# Side-chain swaps in a minibinder against an S1 motif domain

The surface this binder covers is a sheet of strands with exposed hydrophobic side chains, flanked by a loop bearing a phenylalanine, a short helix and several charged residues. It belongs to an S1 motif domain-containing protein from Actinomycetes.

Target sequence, which may be one domain of the protein: MSRPEHSSHESNGAGWAEFVARHGVGDVVDGQVVSIVPFGAFVRIGDGVDGLAPKSHWQALPDLGSRIRVRIEAIDADNQRVALHPA

Starting binder, 78 residues: SKRDAEYIDFAAFMVKITLDKKGNPKLAKKMVSLIKEIMKSEKHQKPNIQLLGELFGGKITYEQAHEKLKALQKKVRQ

Here is the predicted structure of the unmutated complex.
Amino acid sequence: MSRPEHSSHESNGAGWAEFVARHGVGDVVDGQVVSIVPFGAFVRIGDGVDGLAPKSHWQALPDLGSRIRVRIEAIDADNQRVALHPA
Amino acid sequence: SKRDAEYIDFAAFMVKITLDKKGNPKLAKKMVSLIKEIMKSEKHQKPNIQLLGELFGGKITYEQAHEKLKALQKKVRQ
Repeated sequence: MSRPEHSSHESNGAGWAEFVARHGVGDVVDGQVVSIVPFGAFVRIGDGVDGLAPKSHWQALPDLGSRIRVRIEAIDADNQRVALHPA
Repeated sequence: SKRDAEYIDFAAFMVKITLDKKGNPKLAKKMVSLIKEIMKSEKHQKPNIQLLGELFGGKITYEQAHEKLKALQKKVRQ
């Protein structure tokens, strides 16, 4: 059980660099739901790396804090954004 | 708020990805532009988020969302 470091940070540079070095579009990774918004779930998939899985991919949104498997659908390197799909 | 604006900007990215995959990059461009313009109005961030929730929840089509975004843009500009 690591620290509950749920800060308001979006993706940051150090964790981002490690993430893109290890992962690419199509990969399935484990993530933790860190935020629920009206259009989907933000999922932490790396240190300081969050992606969005839109709710159109679920019958019901996952619970906040749950671990889910997600597929990387797109990476926006310019803005350090990751589009996710439930796996 | 700053957090709401960031969420909206991320949702615009998802609209682009989805519509590009559906073969409709022209609609993608139009909708992304509208979402981001409306996002800049603090007063209209909540309606923007609600509309995106309806879209991603399947309650309205992308074409219907486009029309609603145009209506919301008019309110922002008045």

The binder's first helix lies across the strands, while its third helix meets the target's loop at P38 and F39 and reaches the short helix at S56. All structures and binding changes described here are a computer model's predictions for each variant, not measurements. Each round makes one or more swaps in the running best and is judged against it.

## Round 1: Y7Q and M14Y

Do Y7Q and M14Y together reduce the binder's predicted affinity for the target?

No, they raise it. In the first helix, binder Y7 hydrogen-bonds to target S35 and rests against V37, F39 and F42, whereas Q7 keeps only F42. Binder Y14 retains methionine's contacts with target L52, P54 and A83 and also reaches L84, hydrogen-bonding to its backbone. Binder F56 gains a hydrogen bond to target S56 as well. Since the swaps arrive together, neither can take the credit alone. Both are carried forward.

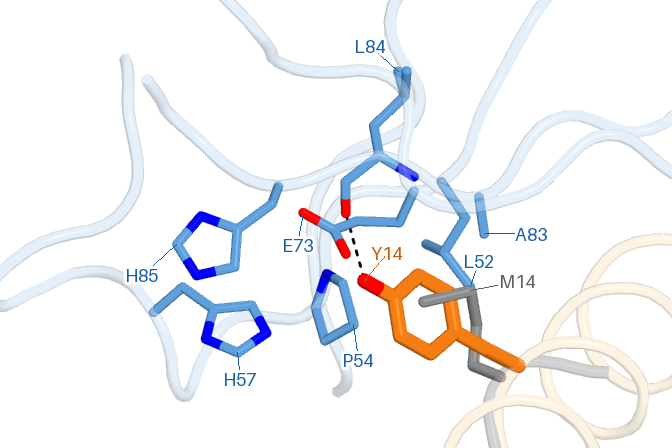
M14Y, with the old side chain in gray, the new one in orange and target residues including L52, P54, A83 and L84 in blue. In every panel, a dashed line is a polar contact in that particular model; a bond that most other predictions lack is treated as absent in the text.

## Round 2: L52V

Would the binder's L52V variant outcompete the running best for the target?

No, it is predicted to lose. Binder L52, in the third helix, leans on target F39, and valine does too. Elsewhere, binder Q7 gains a hydrogen bond to target S35 and binder I8 meets F39, so the contacts do not explain the decline. Valine is shorter and less suited to helices than leucine, which may make for a poorer fit.

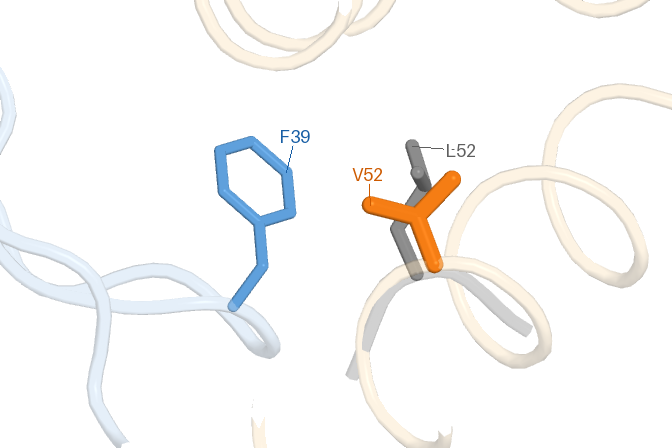
The binder's L52V swap beside target F39.

## Round 3: G53P

Does G53P favor or disfavor binding to the target?

It strongly disfavors predicted binding. Binder G53, in the third helix, only grazes target P38, F39 and K55. Proline presses against P38 and F39, and binder K21 gains a hydrogen bond to the backbone of target E73. But proline lacks the amide hydrogen that a helix uses for its own hydrogen bonds, so strain or crowding plausibly outweighs the added contact.

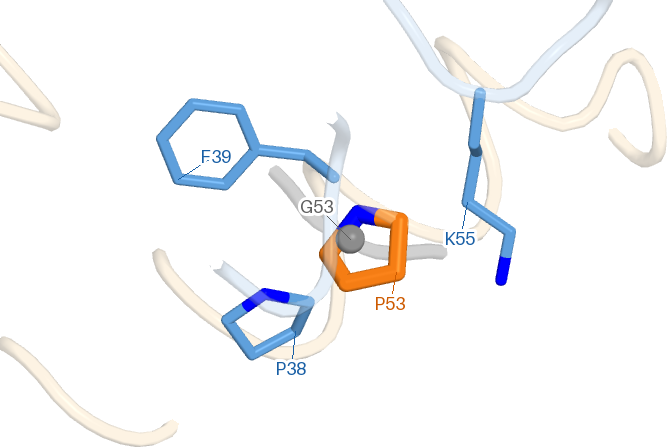
G53P with target P38, F39 and K55.

## Round 4: G57N

True or false: with G57N, the binder no longer binds the target as well as the running best?

True, it is predicted to bind far less well. Binder G57, further along the third helix, hardly meets target K55. Asparagine lies against that lysine, but binder L52 loses its contact with target F39. A side chain here may act as a wedge, easing the helix away from the target's loop.

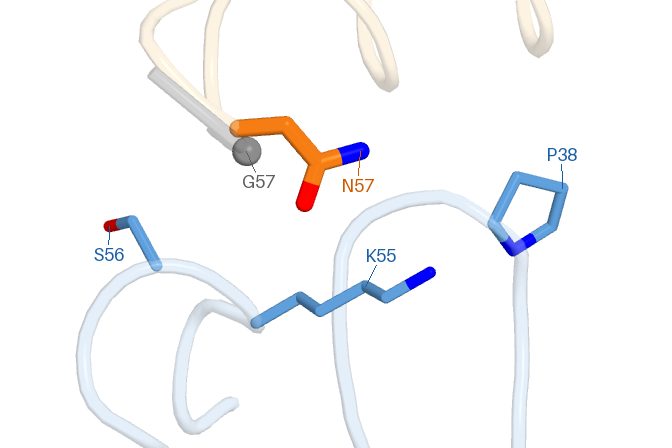
G57N with target P38, K55 and S56.

## Round 5: G57Q

Will the target be bound less tightly after G57Q?

Yes, less tightly in the prediction, though the drop is smaller than with asparagine. The same trade appears: binder Q57 meets target K55 while binder L52 lets go of target F39. Glutamine's longer, more flexible chain may be easier to accommodate, but both results suggest little room here. Glycine stays.

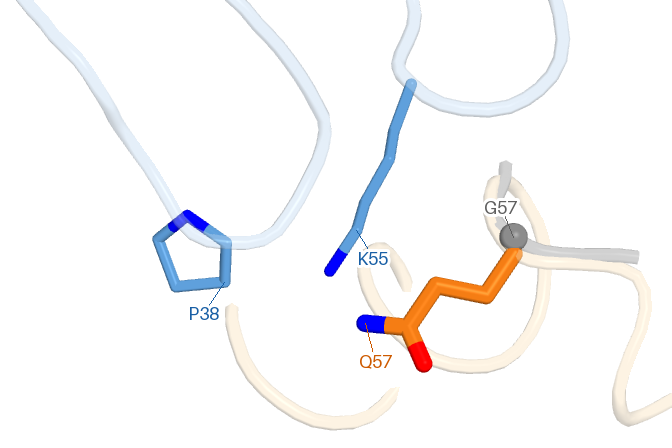
G57Q with target P38 and K55.

## Round 6: D9T

Is D9T likely to make the binder stickier toward the target?

No, it is expected to be less sticky. Binder D9, in the first helix, lies against target R81 and forms a salt bridge with it. Threonine stays in contact but has no charge to pair, and binder F56 loses a hydrogen bond to target S56. Threonine may be keeping bulk beside the arginine without an attraction to pay for it.

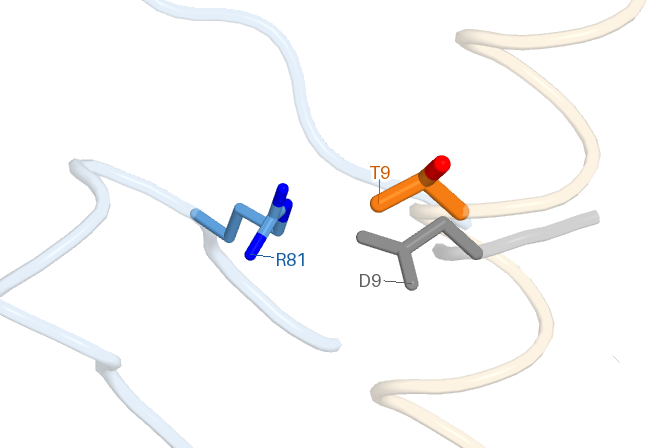
D9T beside target R81.

## Round 7: D9G

Does D9G reduce the binder's predicted affinity for the target?

No, it raises it. Glycine also gives up the salt bridge and scarcely reaches target R81. Binder F13 now meets target I75, and binder Y14 hydrogen-bonds to target H57. Against this, binder F10 loses target G51 and V82, binder F56 loses a hydrogen bond to target S56, and binder K36 comes near the similarly charged R81.

Threonine and glycine both remove the salt bridge, with opposite results, so that bond cannot be the whole explanation. Having no side chain may let the helix settle differently on the strands. D9G is carried forward.

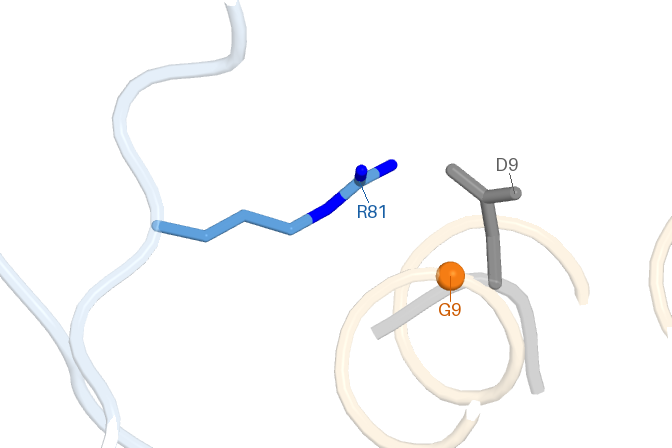
D9G beside target R81.

## Round 8: K2E and F56M

Would the variant with K2E and F56M outcompete the running best for the target?

No, it is predicted to lose by a wide margin. Binder position 2, at the start of the first helix, makes no lasting target contact as either residue. In the third helix, M56 keeps target F39 and backbone hydrogen bonding to S56, but loses the contact that phenylalanine makes with P54. Binder Q7 picks up target V37 and F39, and binder K36 is no longer close to target R81. The lost ring is the likelier cause, although this pair cannot establish that.

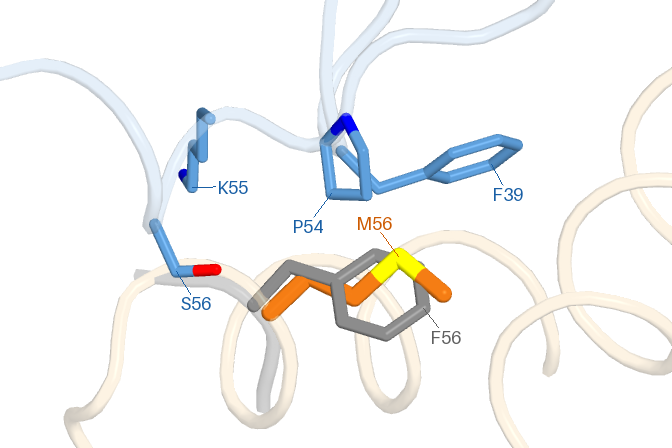
F56M with target F39, P54, K55 and S56.

## Round 9: G9D and F10L

Do G9D and F10L together favor or disfavor binding to the target?

They heavily disfavor it in the model. Binder D9 restores the salt bridge with target R81, and its neighbor L10 keeps phenylalanine's contacts with target F42, L52 and R81 while adding G51. Binder F13 trades target I75 for V82, and binder G53 loses a backbone hydrogen bond to target K55. Undoing the helpful glycine swap probably costs something, and leucine may fill the site less well than a ring, but their shares cannot be separated.

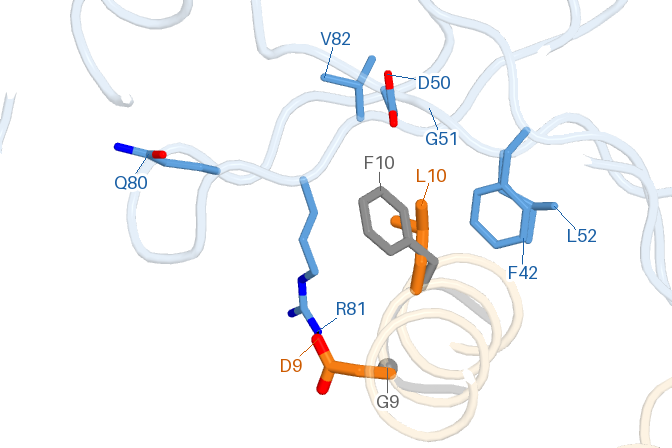
G9D and F10L with target residues including F42, G51, L52 and R81.

## Round 10: A11L

True or false: with A11L, the binder no longer binds the target as well as the running best?

True, predicted binding is much weaker. Binder A11, in the first helix, sits against target F39, as does leucine. The neighbors rearrange: binder Q7 gains target F39, binder F10 gains target G51, binder Y14 exchanges its hydrogen bond to target H57 for one to the backbone of target L52, and binder R3 loses its bond to target S35. The space beside F39 seems to suit a methyl group, with anything larger disturbing the fit.

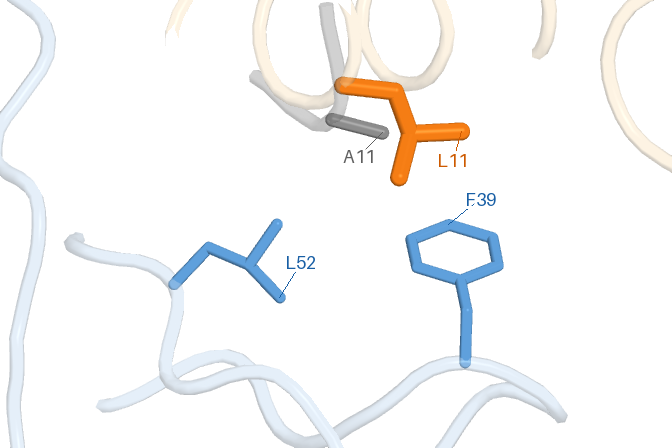
A11L with target F39 and L52.

## Round 11: A11E

Will the target be bound less tightly after A11E?

Yes, far less tightly, by prediction. Alanine nestles against target F39, but with glutamate the model cannot place the binder reliably, so there are no new contacts to read. A larger, charged group would probably be costly to bury on this hydrophobic patch. Alanine stays.

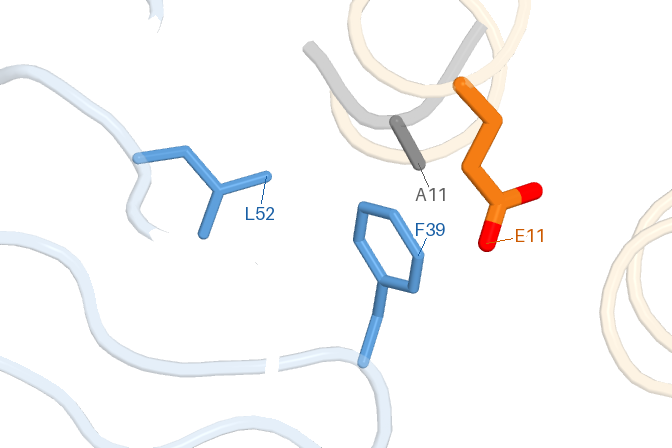
A11E with target F39 and L52.

## Round 12: F56M

Is F56M alone likely to make the binder stickier toward the target?

No, it is expected to be much less sticky. Here methionine keeps target F39, P54 and the backbone hydrogen bond with S56, so the partners alone do not account for the loss. A flat, rigid ring may fit against phenylalanine and proline better than a flexible chain does. This swap is enough to produce a drop like that in round 8, without K2E.

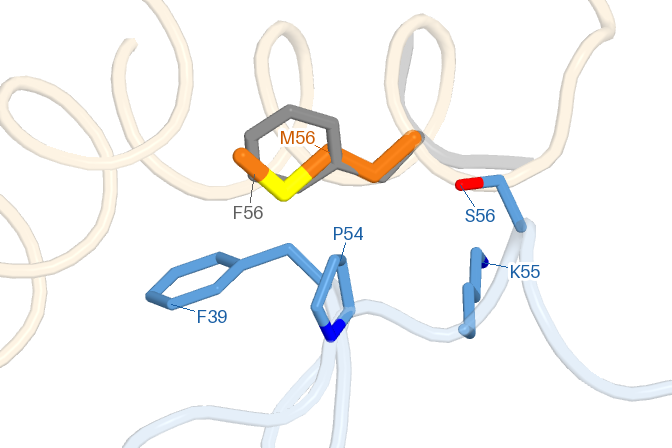
F56M beside target F39, P54, K55 and S56.

## Round 13: Q7F

Does Q7F reduce the binder's predicted affinity for the target?

Yes, it reduces it. Binder Q7 rests on target F42, while phenylalanine also covers S35 and V37, and binder F10 regains target G51. More contact thus accompanies a worse result. A flexible polar side chain may suit the area around S35 better than a ring, which would also be consistent with round 1. Glutamine stays.

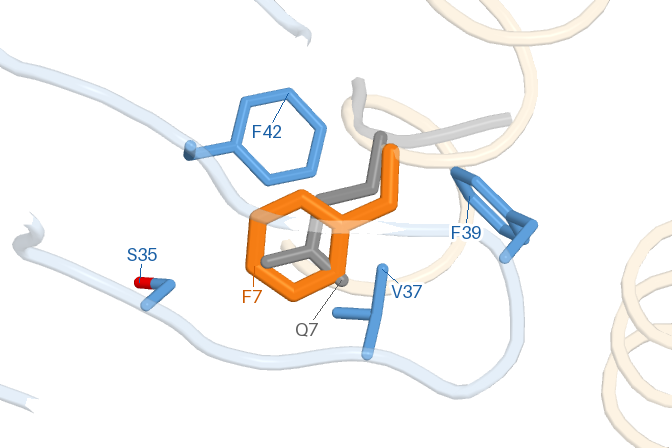
Q7F with target S35, V37, F39 and F42.

## Round 14: K36E

Would the K36E variant outcompete the running best for the target?

Yes, it is predicted to win by a wide margin. Binder K36, in the second helix, holds a positive charge near target R81. Glutamate only brushes that arginine and forms no salt bridge. The gain plausibly comes from removing the repulsion, perhaps helped by attraction at a distance, since charges can interact without touching. K36E is carried forward.

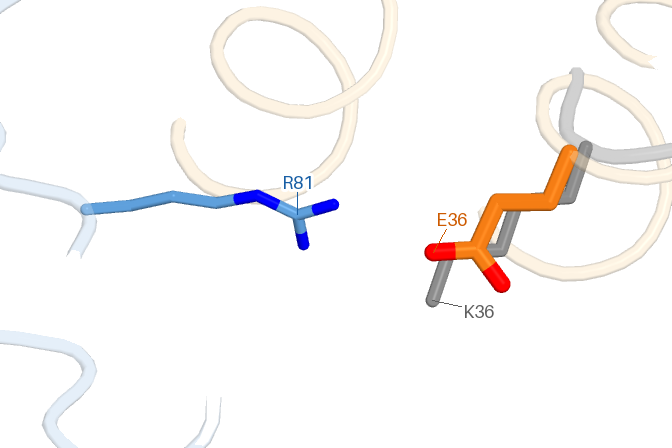
K36E beside target R81.

## Round 15: F13R and G53Y

Do F13R and G53Y together favor or disfavor binding to the target?

They sharply disfavor predicted binding. Binder F13, in the first helix, spans target A74, I75, D76, R81 and A83, while binder G53 skims target P38, F39 and K55. The variant has no dependable modelled arrangement on the target. Arginine would put a positive charge on a largely nonpolar site beside R81, and tyrosine could crowd the loop. Either or both may be responsible, and neither is kept.

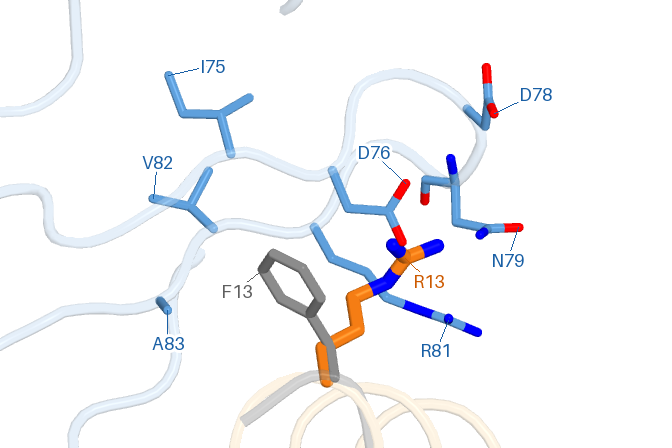
F13R laid onto the earlier design's pose, with target residues including I75, D76, R81 and A83.

## Round 16: Y14T

True or false: with Y14T, the binder no longer binds the target as well as the running best?

False, it is predicted to bind about as well. Binder Y14 touches target L52, P54, A83 and L84 and hydrogen-bonds to H57 and the L84 backbone. Threonine keeps only P54, while binder F13 gains target V82. Tyrosine's many contacts therefore appear dispensable, a further reason not to credit M14Y alone for round 1. With no advantage to threonine, Y14 stays.

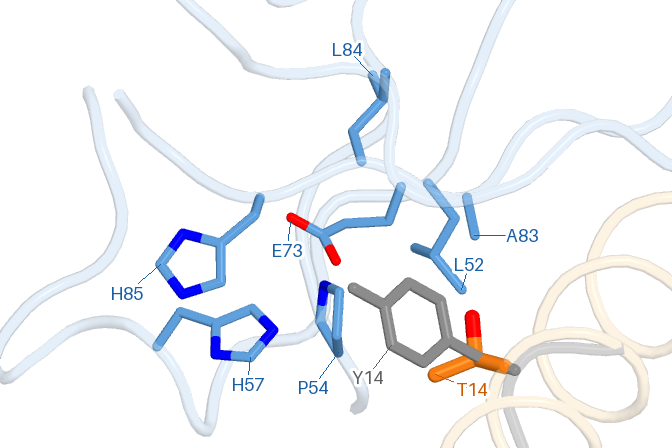
Y14T with target residues including L52, P54, H57, A83 and L84.

## The resulting design and the target's preferences

The best design carries Y7Q, D9G, M14Y and K36E. It is predicted to bind far better than the start, and its interface is modelled with confidence.

Final sequence: SKRDAEQIGFAAFYVKITLDKKGNPKLAKKMVSLIEEIMKSEKHQKPNIQLLGELFGGKITYEQAHEKLKALQKKVRQ

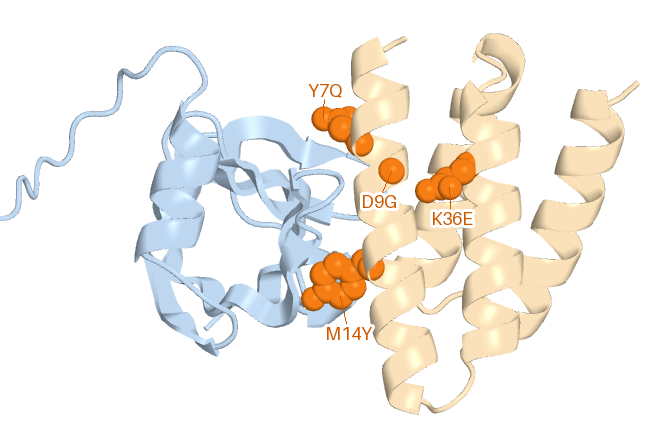
The whole final complex, with the target in pale blue, the binder in pale orange and side chains that differ from the start as orange spheres.

The predictions favor a hydrophobic core in which binder F10 and F13 cover the target's strands and binder F56 meets target F39 and P54. The case for a ring is clearest at position 56, since positions 10 and 13 change only alongside other swaps. Around target F39, leucine is preferred to valine at binder position 52. Binder I17, I49 and the salt bridge from K21 to target E73 also belong to the interface but are untested.

Where the helices pass close to the target, the predictions favor small binder residues: alanine at 11 and glycine at 9, 53 and 57. Position 7 does better with glutamine than phenylalanine, position 14 accepts tyrosine or threonine, and position 36 does much better with glutamate than lysine. They argue against positive charge near target R81, bulk or charge at binder position 11, proline at 53, and choosing a side chain merely because it adds contacts.